# A nanobody against a Comamonas DUF1488 family protein

Target sequence: MDQMDAGATYAMSPRRVVFEYQANNEARSAAISGDALERLTGAKDLAGAQQSLEAYRAHWQEIHGLAATKHDQGQEPVVIRVGDIPAS

Starting nanobody, numbered sequentially along the chain: EVQLVESGGGLVQPGGSLRLSCVGSGRTFGDRPIGWYRQAPGQEPEFLARINVFEVAEYADSVKGRFTISRDLAKSTVYLQMDYLKPEDTAVYYCNAYRSLLKDDAWGQGTQVTVSS

This is the structural model for those sequences.
């Protein structure tokens, strides 16, 4: 039911990817911070929009799962931060 | 269930300014990006600007630098400030509650903007 958000966008100040995800038949907006995205993907320096959006697209399922979890914990709108990324 | 109402359209001279308002009801205003489109007769609708739930704005190249989108959550309103208006800005302007994944956008009924000397 959920799918990769091809319309995800990049924002500065702070660096982040803004995306939509679907959970419980509801579409919601969320963001993942640049440093969380770097930790999740192992990338050292996601400089700019193209690299950040590509990293989101490559890991969208895990990112959407993290967003759904934080929403269930009461956050709205969800921002995925570096502390939300599980240690490998 | 989304209801959007545009206002603020009218007749303005070239080089003038106009501020459009989009008032939303229910949860739409806090839960979804709100954007503006315009459509002139016989043309496809044109995206102009959008502001997301994190207050991040994006603009079409055709209006960047002249139009500014902003949001007042306390009033459930999104504004489009239009400066340095040109005759080619003449169109019906629509606000839109955007949804990237589900393609179930909600639309207002539109407000006419006419730029003419």
């Amino acid at each position: 039911m959920d799918q990769m958000d091809a319309g995800a966008t990049y924002a500065m100040s702070p660096r982040r990817v803004v995306f939509e995800y679907q959970a419980n038949n509801e579409a919601r907006s969320a963001a993942i911070s640049g440093d969380a995205l770097e930790r999740l993907t192992g990338a050292k320096d996601l400089a700019g929009a193209q690299q950040s959006l590509e990293a989101y697209r490559a890991h969208w399922q895990e990112i959407h799962g993290l967003a759904a979890t934080k929403h269930d914990q009461g956050q709205e709108p969800v921002v995925i931060r570096v502390g939300d990324i599980p240690a490998s | 269930e989304v209801q959007l109402v545009e206002s603020g359209g009218g007749l303005v001279q070239p080089g003038g300014s106009l501020r459009l308002s989009c008032v939303g009801s229910g949860r739409t205003f806090g839960d979804r990006p709100i954007g503006w489109y315009r459509q002139a007769p016989g043309q496809e609708p044109e995206f102009l600007a959008r502001i997301n739930v994190f207050e991040v704005a994006e603009y079409a190249d055709s209006v960047k630098g002249r139009f500014t989108i902003s949001r007042d959550l306390a009033k459930s309103t999104v504004y489009l400030q239009m400066d340095y208006l040109k005759p080619e800005d003449t169109a019906v302007y629509y606000c839109n509650a955007y949804r990237s994944l589900l393609k179930d956008d909600a639309w207002g009924q539109g407000t006419q903007v006419t730029v003419s000397s």

All structures and outcomes here were computed, so even plausible effects on binding remain unmeasured predictions.

## CDR2 and CDR3 against the target's strands

Swapping phenylalanine 54 to asparagine in CDR2 gave a variant that scored far below the starting design. The ring had rested on a hydrophobic patch formed by target Val18, Ala30, Ala31, Pro77 and Val79. The variant had no reliable placement, probably because a small polar amide covers such a surface poorly.

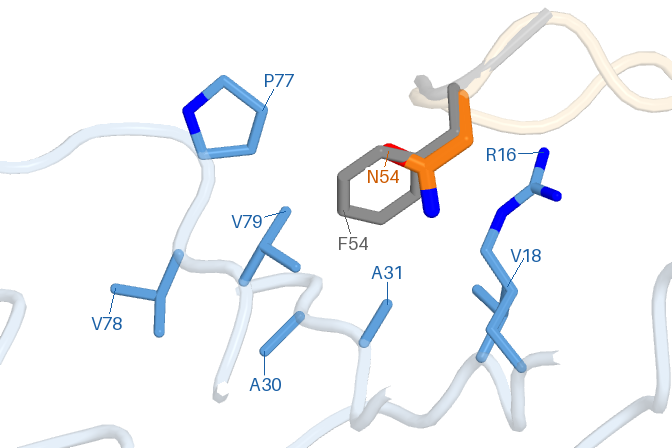
Phenylalanine 54 to asparagine, overlaid on the earlier pose near target Val18, Ala30 and Val79, with the old side chain gray, the new one orange and target residues blue. Dashes in these pictures mark polar contacts in a single prediction; the description keeps to bonds found in a majority of the models.

Glutamate 58 to leucine in CDR2, paired with arginine 99 to glycine in CDR3, also scored far below the start. Binder Glu58 had made no lasting contact, while Arg99 had leaned on target Ala27. Glycine may have loosened the loop, but with no dependable pose, neither swap could be singled out.

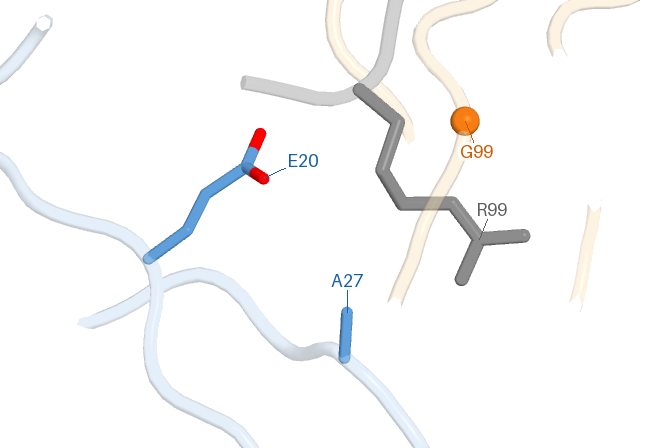
Arginine 99 to glycine, overlaid on the earlier pose beside target Glu20 and Ala27.

Arginine 99 to leucine with leucine 101 to glycine fell far below the running best. Binder Leu101 had nestled among target Gln3, Asp5, Glu20 and Tyr21, with a backbone hydrogen bond to Glu20. The variant's position became uncertain. Emptying that niche was a plausible cause, though the swap at 99 could have contributed.

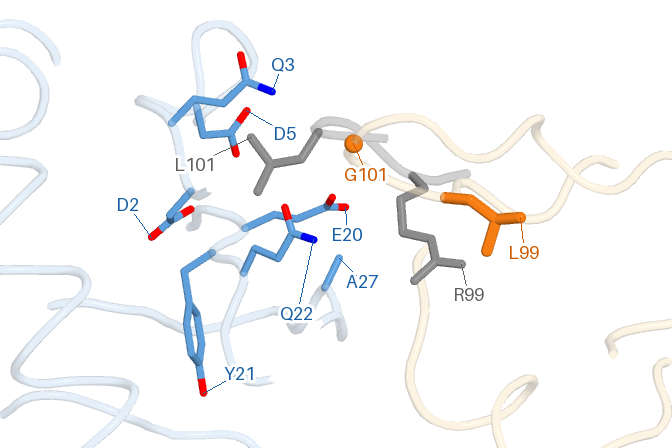
Leucine 101 to glycine and arginine 99 to leucine, overlaid on the earlier pose near target Gln3, Tyr21 and Ala27.

With serine 100 to threonine, the variant scored below the running best. The serine had hydrogen-bonded to target Asp5 and lain against target Glu20, to which it also made a backbone hydrogen bond. Threonine keeps the hydroxyl and adds a methyl, yet no trustworthy pose emerged, and the contacts did not show why.

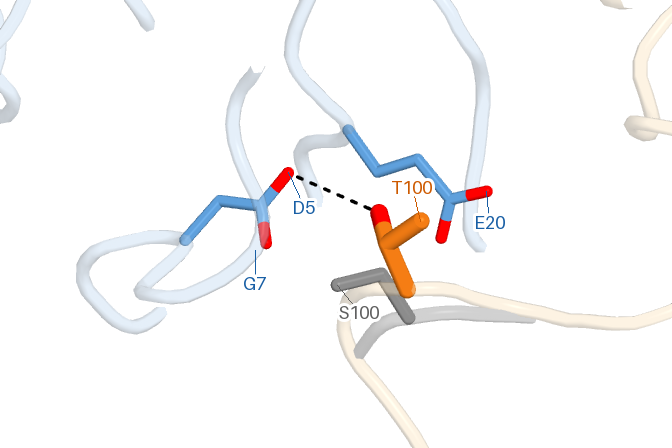
Serine 100 to threonine beside target Asp5, Gly7 and Glu20.

Tyrosine 98 to methionine scored far below the running best and could not be placed reliably. The tyrosine had only grazed target Glu20, too little to explain the drop. Its ring may instead have supported the shape of CDR3.

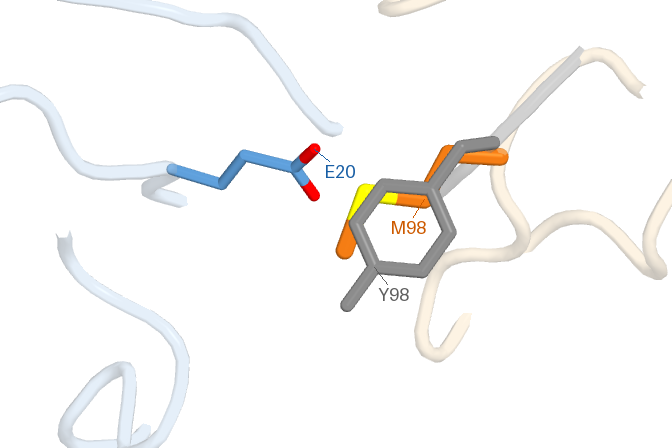
Tyrosine 98 to methionine, overlaid on the earlier pose near target Glu20.

The variant carrying phenylalanine 54 to tyrosine scored far below the running best. It kept the ring that had covered the target's Val18 patch, but lost a dependable pose. The added hydroxyl might have been too long or too polar for the site. Together with the asparagine result, this suggested a preference for a wholly nonpolar side chain.

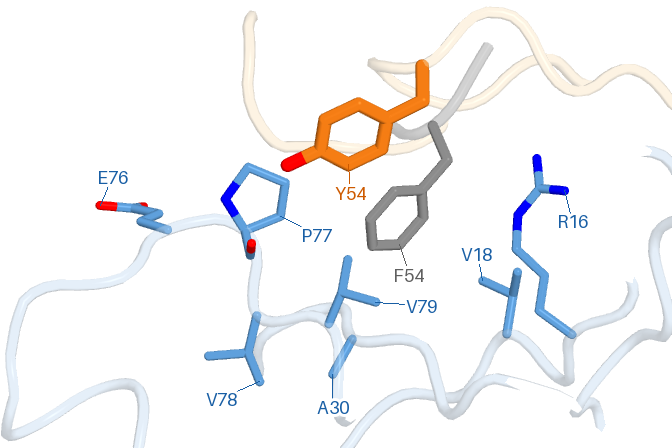
Phenylalanine 54 to tyrosine, overlaid on the earlier pose near target Val18, Pro77 and Val79.

Valine 56 to isoleucine together with arginine 99 to serine scored above the starting design. Binder Val56 had rested on target Ala11, whereas isoleucine only brushed Ala11 and Arg16. Position 99 traded its contact with target Ala27 for a hydrogen bond to target Glu20, whose carboxylate is a natural partner for a hydroxyl. Binder Asp31 also settled against target Arg28, while binder Ser100 stopped leaning on Glu20. The new bond may have helped, but the swaps were not separated, and both were carried forward.

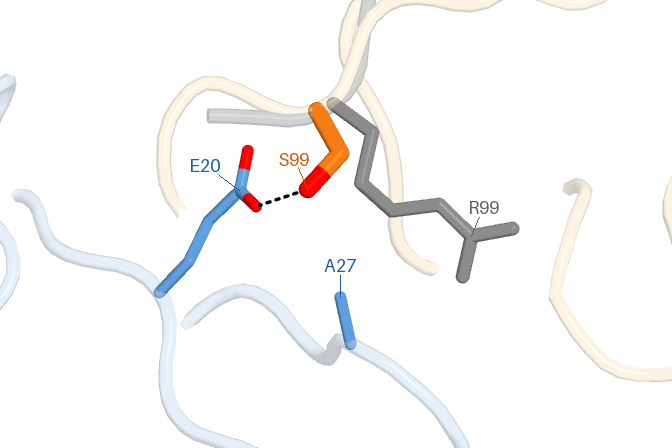
Arginine 99 to serine beside target Glu20 and Ala27.

## The contact loops and their margins

Valine 53 to asparagine, combined with leucine 101 to isoleucine, scored far below the new running best. Binder Val53 had lain against target Ser29 and Pro77, and Leu101 had filled its niche by target Tyr21. Asparagine adds polarity beside a proline ring, and isoleucine branches closer to the backbone than leucine. Either might have cost the variant its pose.

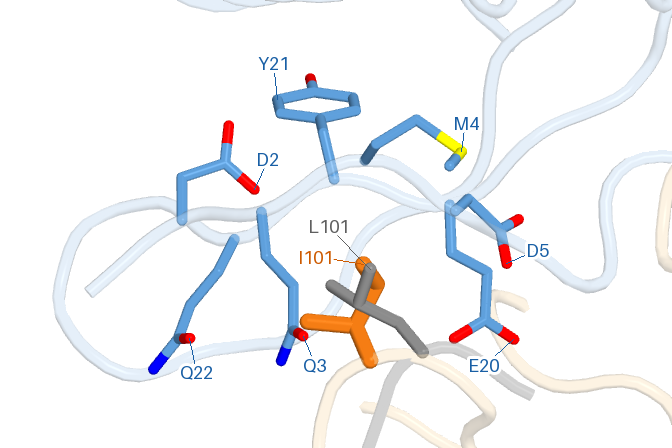
Leucine 101 to isoleucine near target Gln3, Asp5, Glu20 and Tyr21.

Aspartate 104 to glutamate scored about level with the running best and was not kept. Neither side chain made lasting contact with the target, so lengthening this CDR3 acid apparently mattered little.

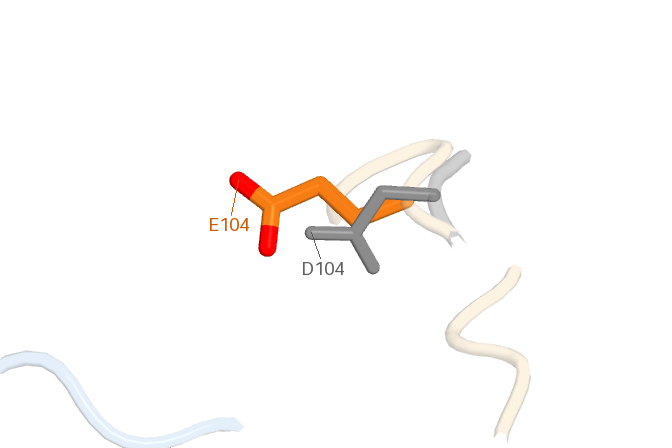
Aspartate 104 to glutamate, with no target residue close enough to draw.

In CDR1, aspartate 31 to phenylalanine likewise scored about the same as the running best. The aspartate had touched target Arg28 but sat near the like charge of target Glu26. Phenylalanine lay against target Glu26, Arg28 and Glu76 and preserved the backbone hydrogen bonding to target Ser29. Removing the repulsion may have been offset by putting a hydrophobic ring among charges. The aspartate stayed.

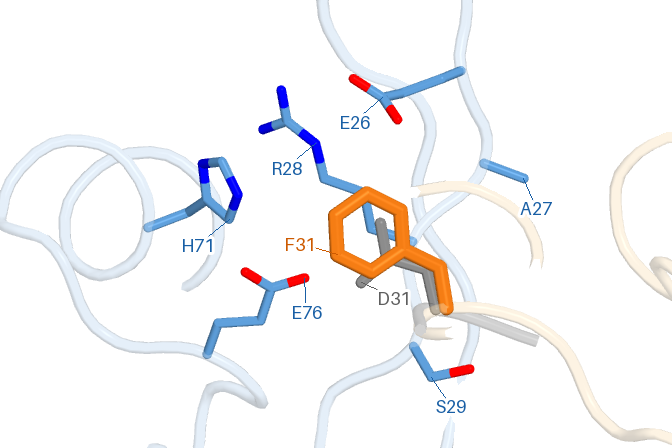
Aspartate 31 to phenylalanine among target Glu26, Arg28, Ser29 and Glu76.

Proline 33 to isoleucine along with serine 100 to threonine scored above the running best, and both swaps were kept. Binder Pro33 had skimmed target Glu20 and Ser29, while isoleucine made no regular contact. Thr100 retained the hydrogen bonds to target Asp5 and Glu20 and added contact with target Gly7. Binder Arg32 gained a hydrogen bond to the backbone of target Ala27, perhaps because replacing the neighboring proline let CDR1 adjust. Threonine alone had scored below the start, so its effect seemed to depend on the surrounding sequence.

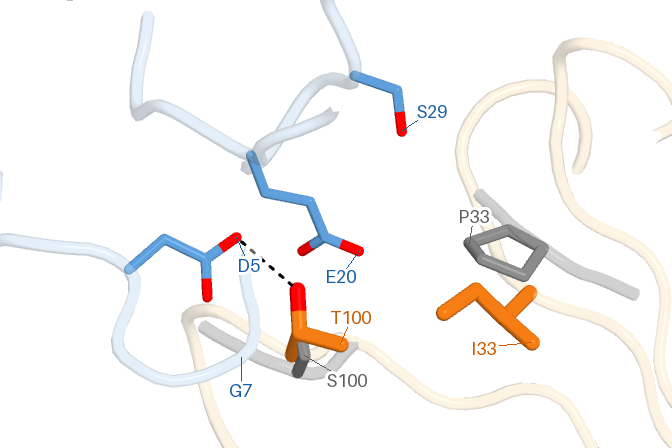
Serine 100 to threonine and proline 33 to isoleucine, with target Asp5, Gly7, Glu20 and Ser29.

The variant with aspartate 105 to serine scored above the running best and replaced it. Neither residue had steady contact with the target, but in CDR1, binder Thr28 now met target Arg28 and binder Arg32 rested on target Ala27. The benefit was presumably indirect, through loop shape or less negative charge near an acidic surface.

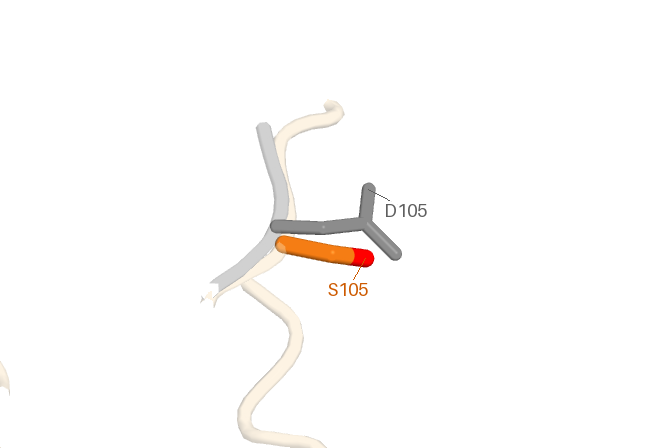
Aspartate 105 to serine, with no target residue near enough to be shown.

## Around target Glu20 and Ala27

Arginine 32 to tyrosine plus leucine 101 to phenylalanine scored far below the running best, with no credible placement. Binder Arg32 had formed a salt bridge with target Glu20, which neutral tyrosine cannot do. Binder Leu101 had made backbone hydrogen bonds to target Gln3 and Glu20, in a niche that a rigid ring might crowd. Either change could have been responsible.

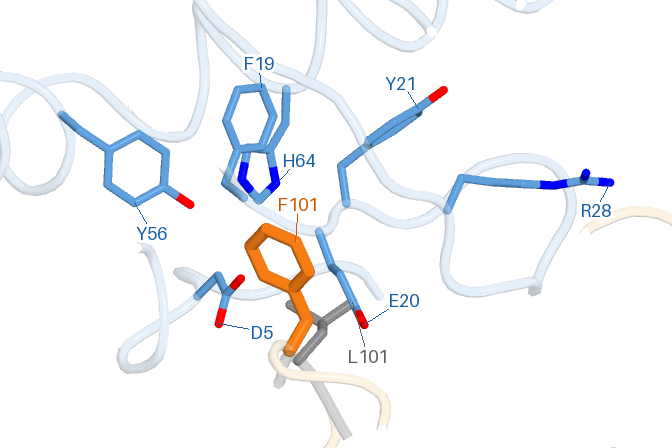
Leucine 101 to phenylalanine, overlaid on the earlier pose near target Asp5, Glu20 and Tyr21.

Serine 99 to threonine scored far below the running best. The serine's hydrogen bond to target Glu20 gave way to contact with target Ala27, and binder Thr100 picked up a bond to Glu20. In CDR1, Thr28 left target Arg28, and Asp31 lost its hydrogen bond to the backbone of target Ser29. The extra methyl seemed to have redirected the side chain and disturbed the neighboring loop.

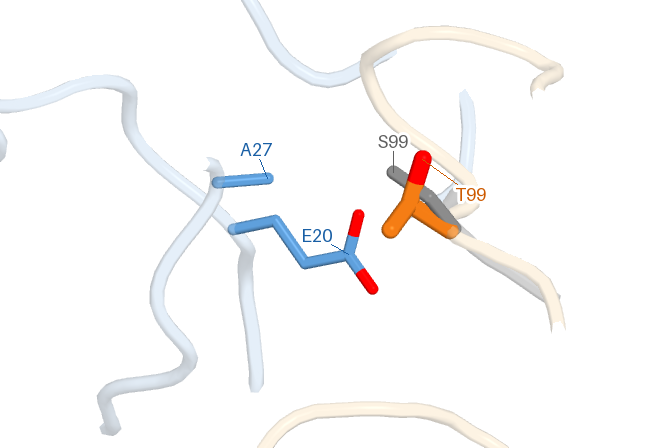
Serine 99 to threonine beside target Glu20 and Ala27.

Leucine 101 to histidine and lysine 103 to tyrosine together scored far below the running best. Binder Lys103 had no persistent contact, while Leu101 had been lodged among target Gln3, Tyr21 and Ala27. The variant did not settle into a pose. A polar ring in leucine's niche was the likelier cause, though it was not tested alone.

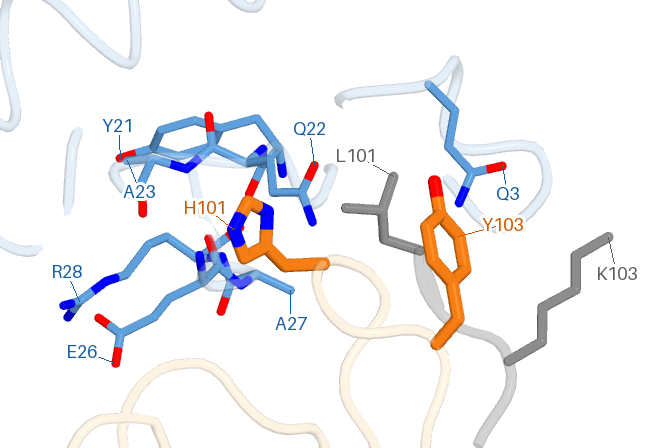
Leucine 101 to histidine and lysine 103 to tyrosine, overlaid on the earlier pose near target Gln3, Tyr21 and Ala27.

## CDR2 and CDR3 along target residues 18 to 31

Pairing phenylalanine 54 to glutamate with serine 99 to threonine gave a variant that scored far below the running best and lacked a reliable pose. It exchanged the ring on the target's hydrophobic patch for a charge, which is costly to bury. It also replaced the serine bonded to target Glu20, a swap already damaging by itself, so glutamate's share was unclear.

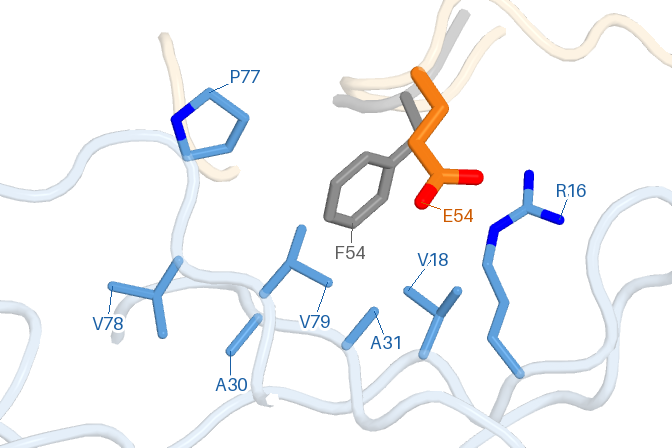
Phenylalanine 54 to glutamate, overlaid on the earlier pose near target Val18, Ala30 and Val79.

Serine 99 to histidine with leucine 102 to arginine scored far below the running best. Binder Ser99 had bonded to target Glu20, and Leu102 had covered target Ala27. Histidine may not have reproduced the hydroxyl's geometry, and arginine put a charge by a nonpolar contact. The pose was too uncertain to distinguish these explanations.

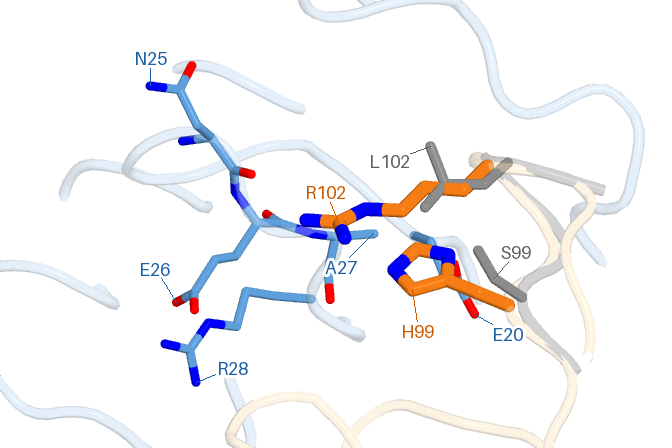
Serine 99 to histidine and leucine 102 to arginine, overlaid on the earlier pose near target Glu20, Glu26 and Ala27.

Valine 53 to alanine scored above the running best and was kept. Valine had pressed against target Ser29 and Pro77, which alanine only brushed. Binder Asp31 came to rest on Ser29, though it lost a backbone hydrogen bond there. The smaller side chain may have given CDR1 room to settle.

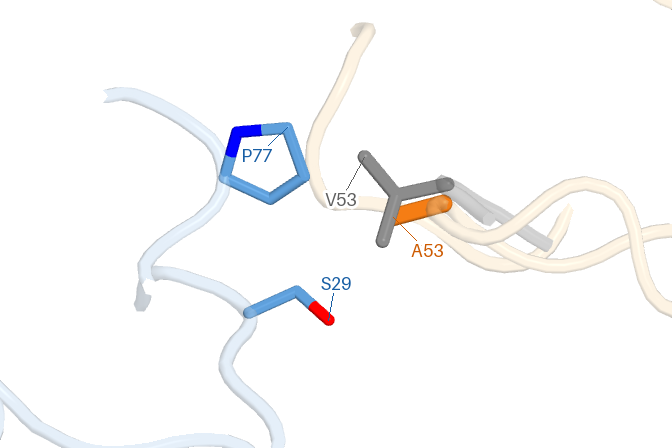
Valine 53 to alanine beside target Ser29 and Pro77.

## The whole interface

That variant was the overall best and scored far above the start, with a confidently predicted interface. It carried Ile33, Ala53, Ile56, Ser99, Thr100 and Ser105.

Final sequence: EVQLVESGGGLVQPGGSLRLSCVGSGRTFGDRIIGWYRQAPGQEPEFLARINAFEIAEYADSVKGRFTISRDLAKSTVYLQMDYLKPEDTAVYYCNAYSTLLKDSAWGQGTQVTVSS

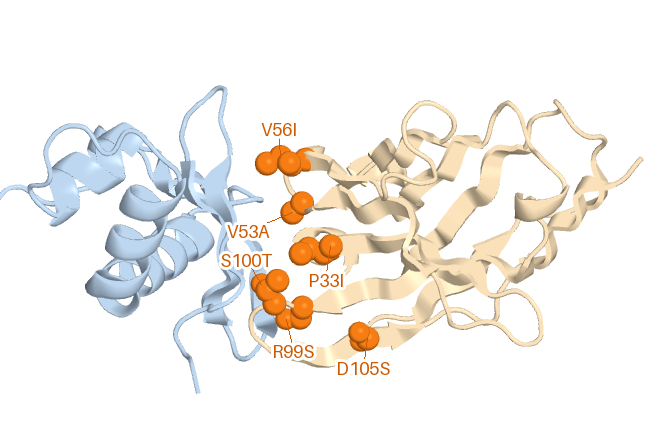
The final complex, with the target pale blue, the binder pale orange and side chains that differ from the start as orange spheres.

The predictions favored a nonpolar ring, binder Phe54, on the target patch of Val18, Ala30, Ala31, Pro77 and Val79, with a small alanine beside it at 53. Around target Glu20, they favored a positive charge from binder Arg32, a small hydroxyl from Ser99, and backbone hydrogen bonds from Thr100 and Leu101. Thr100 also offered a hydroxyl to target Asp5, but its success depended on context. Binder Leu101 and Leu102 supplied aliphatic contact with target Tyr21 and Ala27. Every variant replacing either scored far lower, although always with another swap present. At the edge, binder Arg27 and Asp31 formed salt bridges with target Glu26 and Arg28 respectively, and position 31 had also tolerated phenylalanine.

The predictions argued against polar groups at binder position 54, threonine at 99 and replacing Tyr98 with methionine. They also preferred serine to aspartate at 105, so positions with little or no target contact could not be assumed free to change.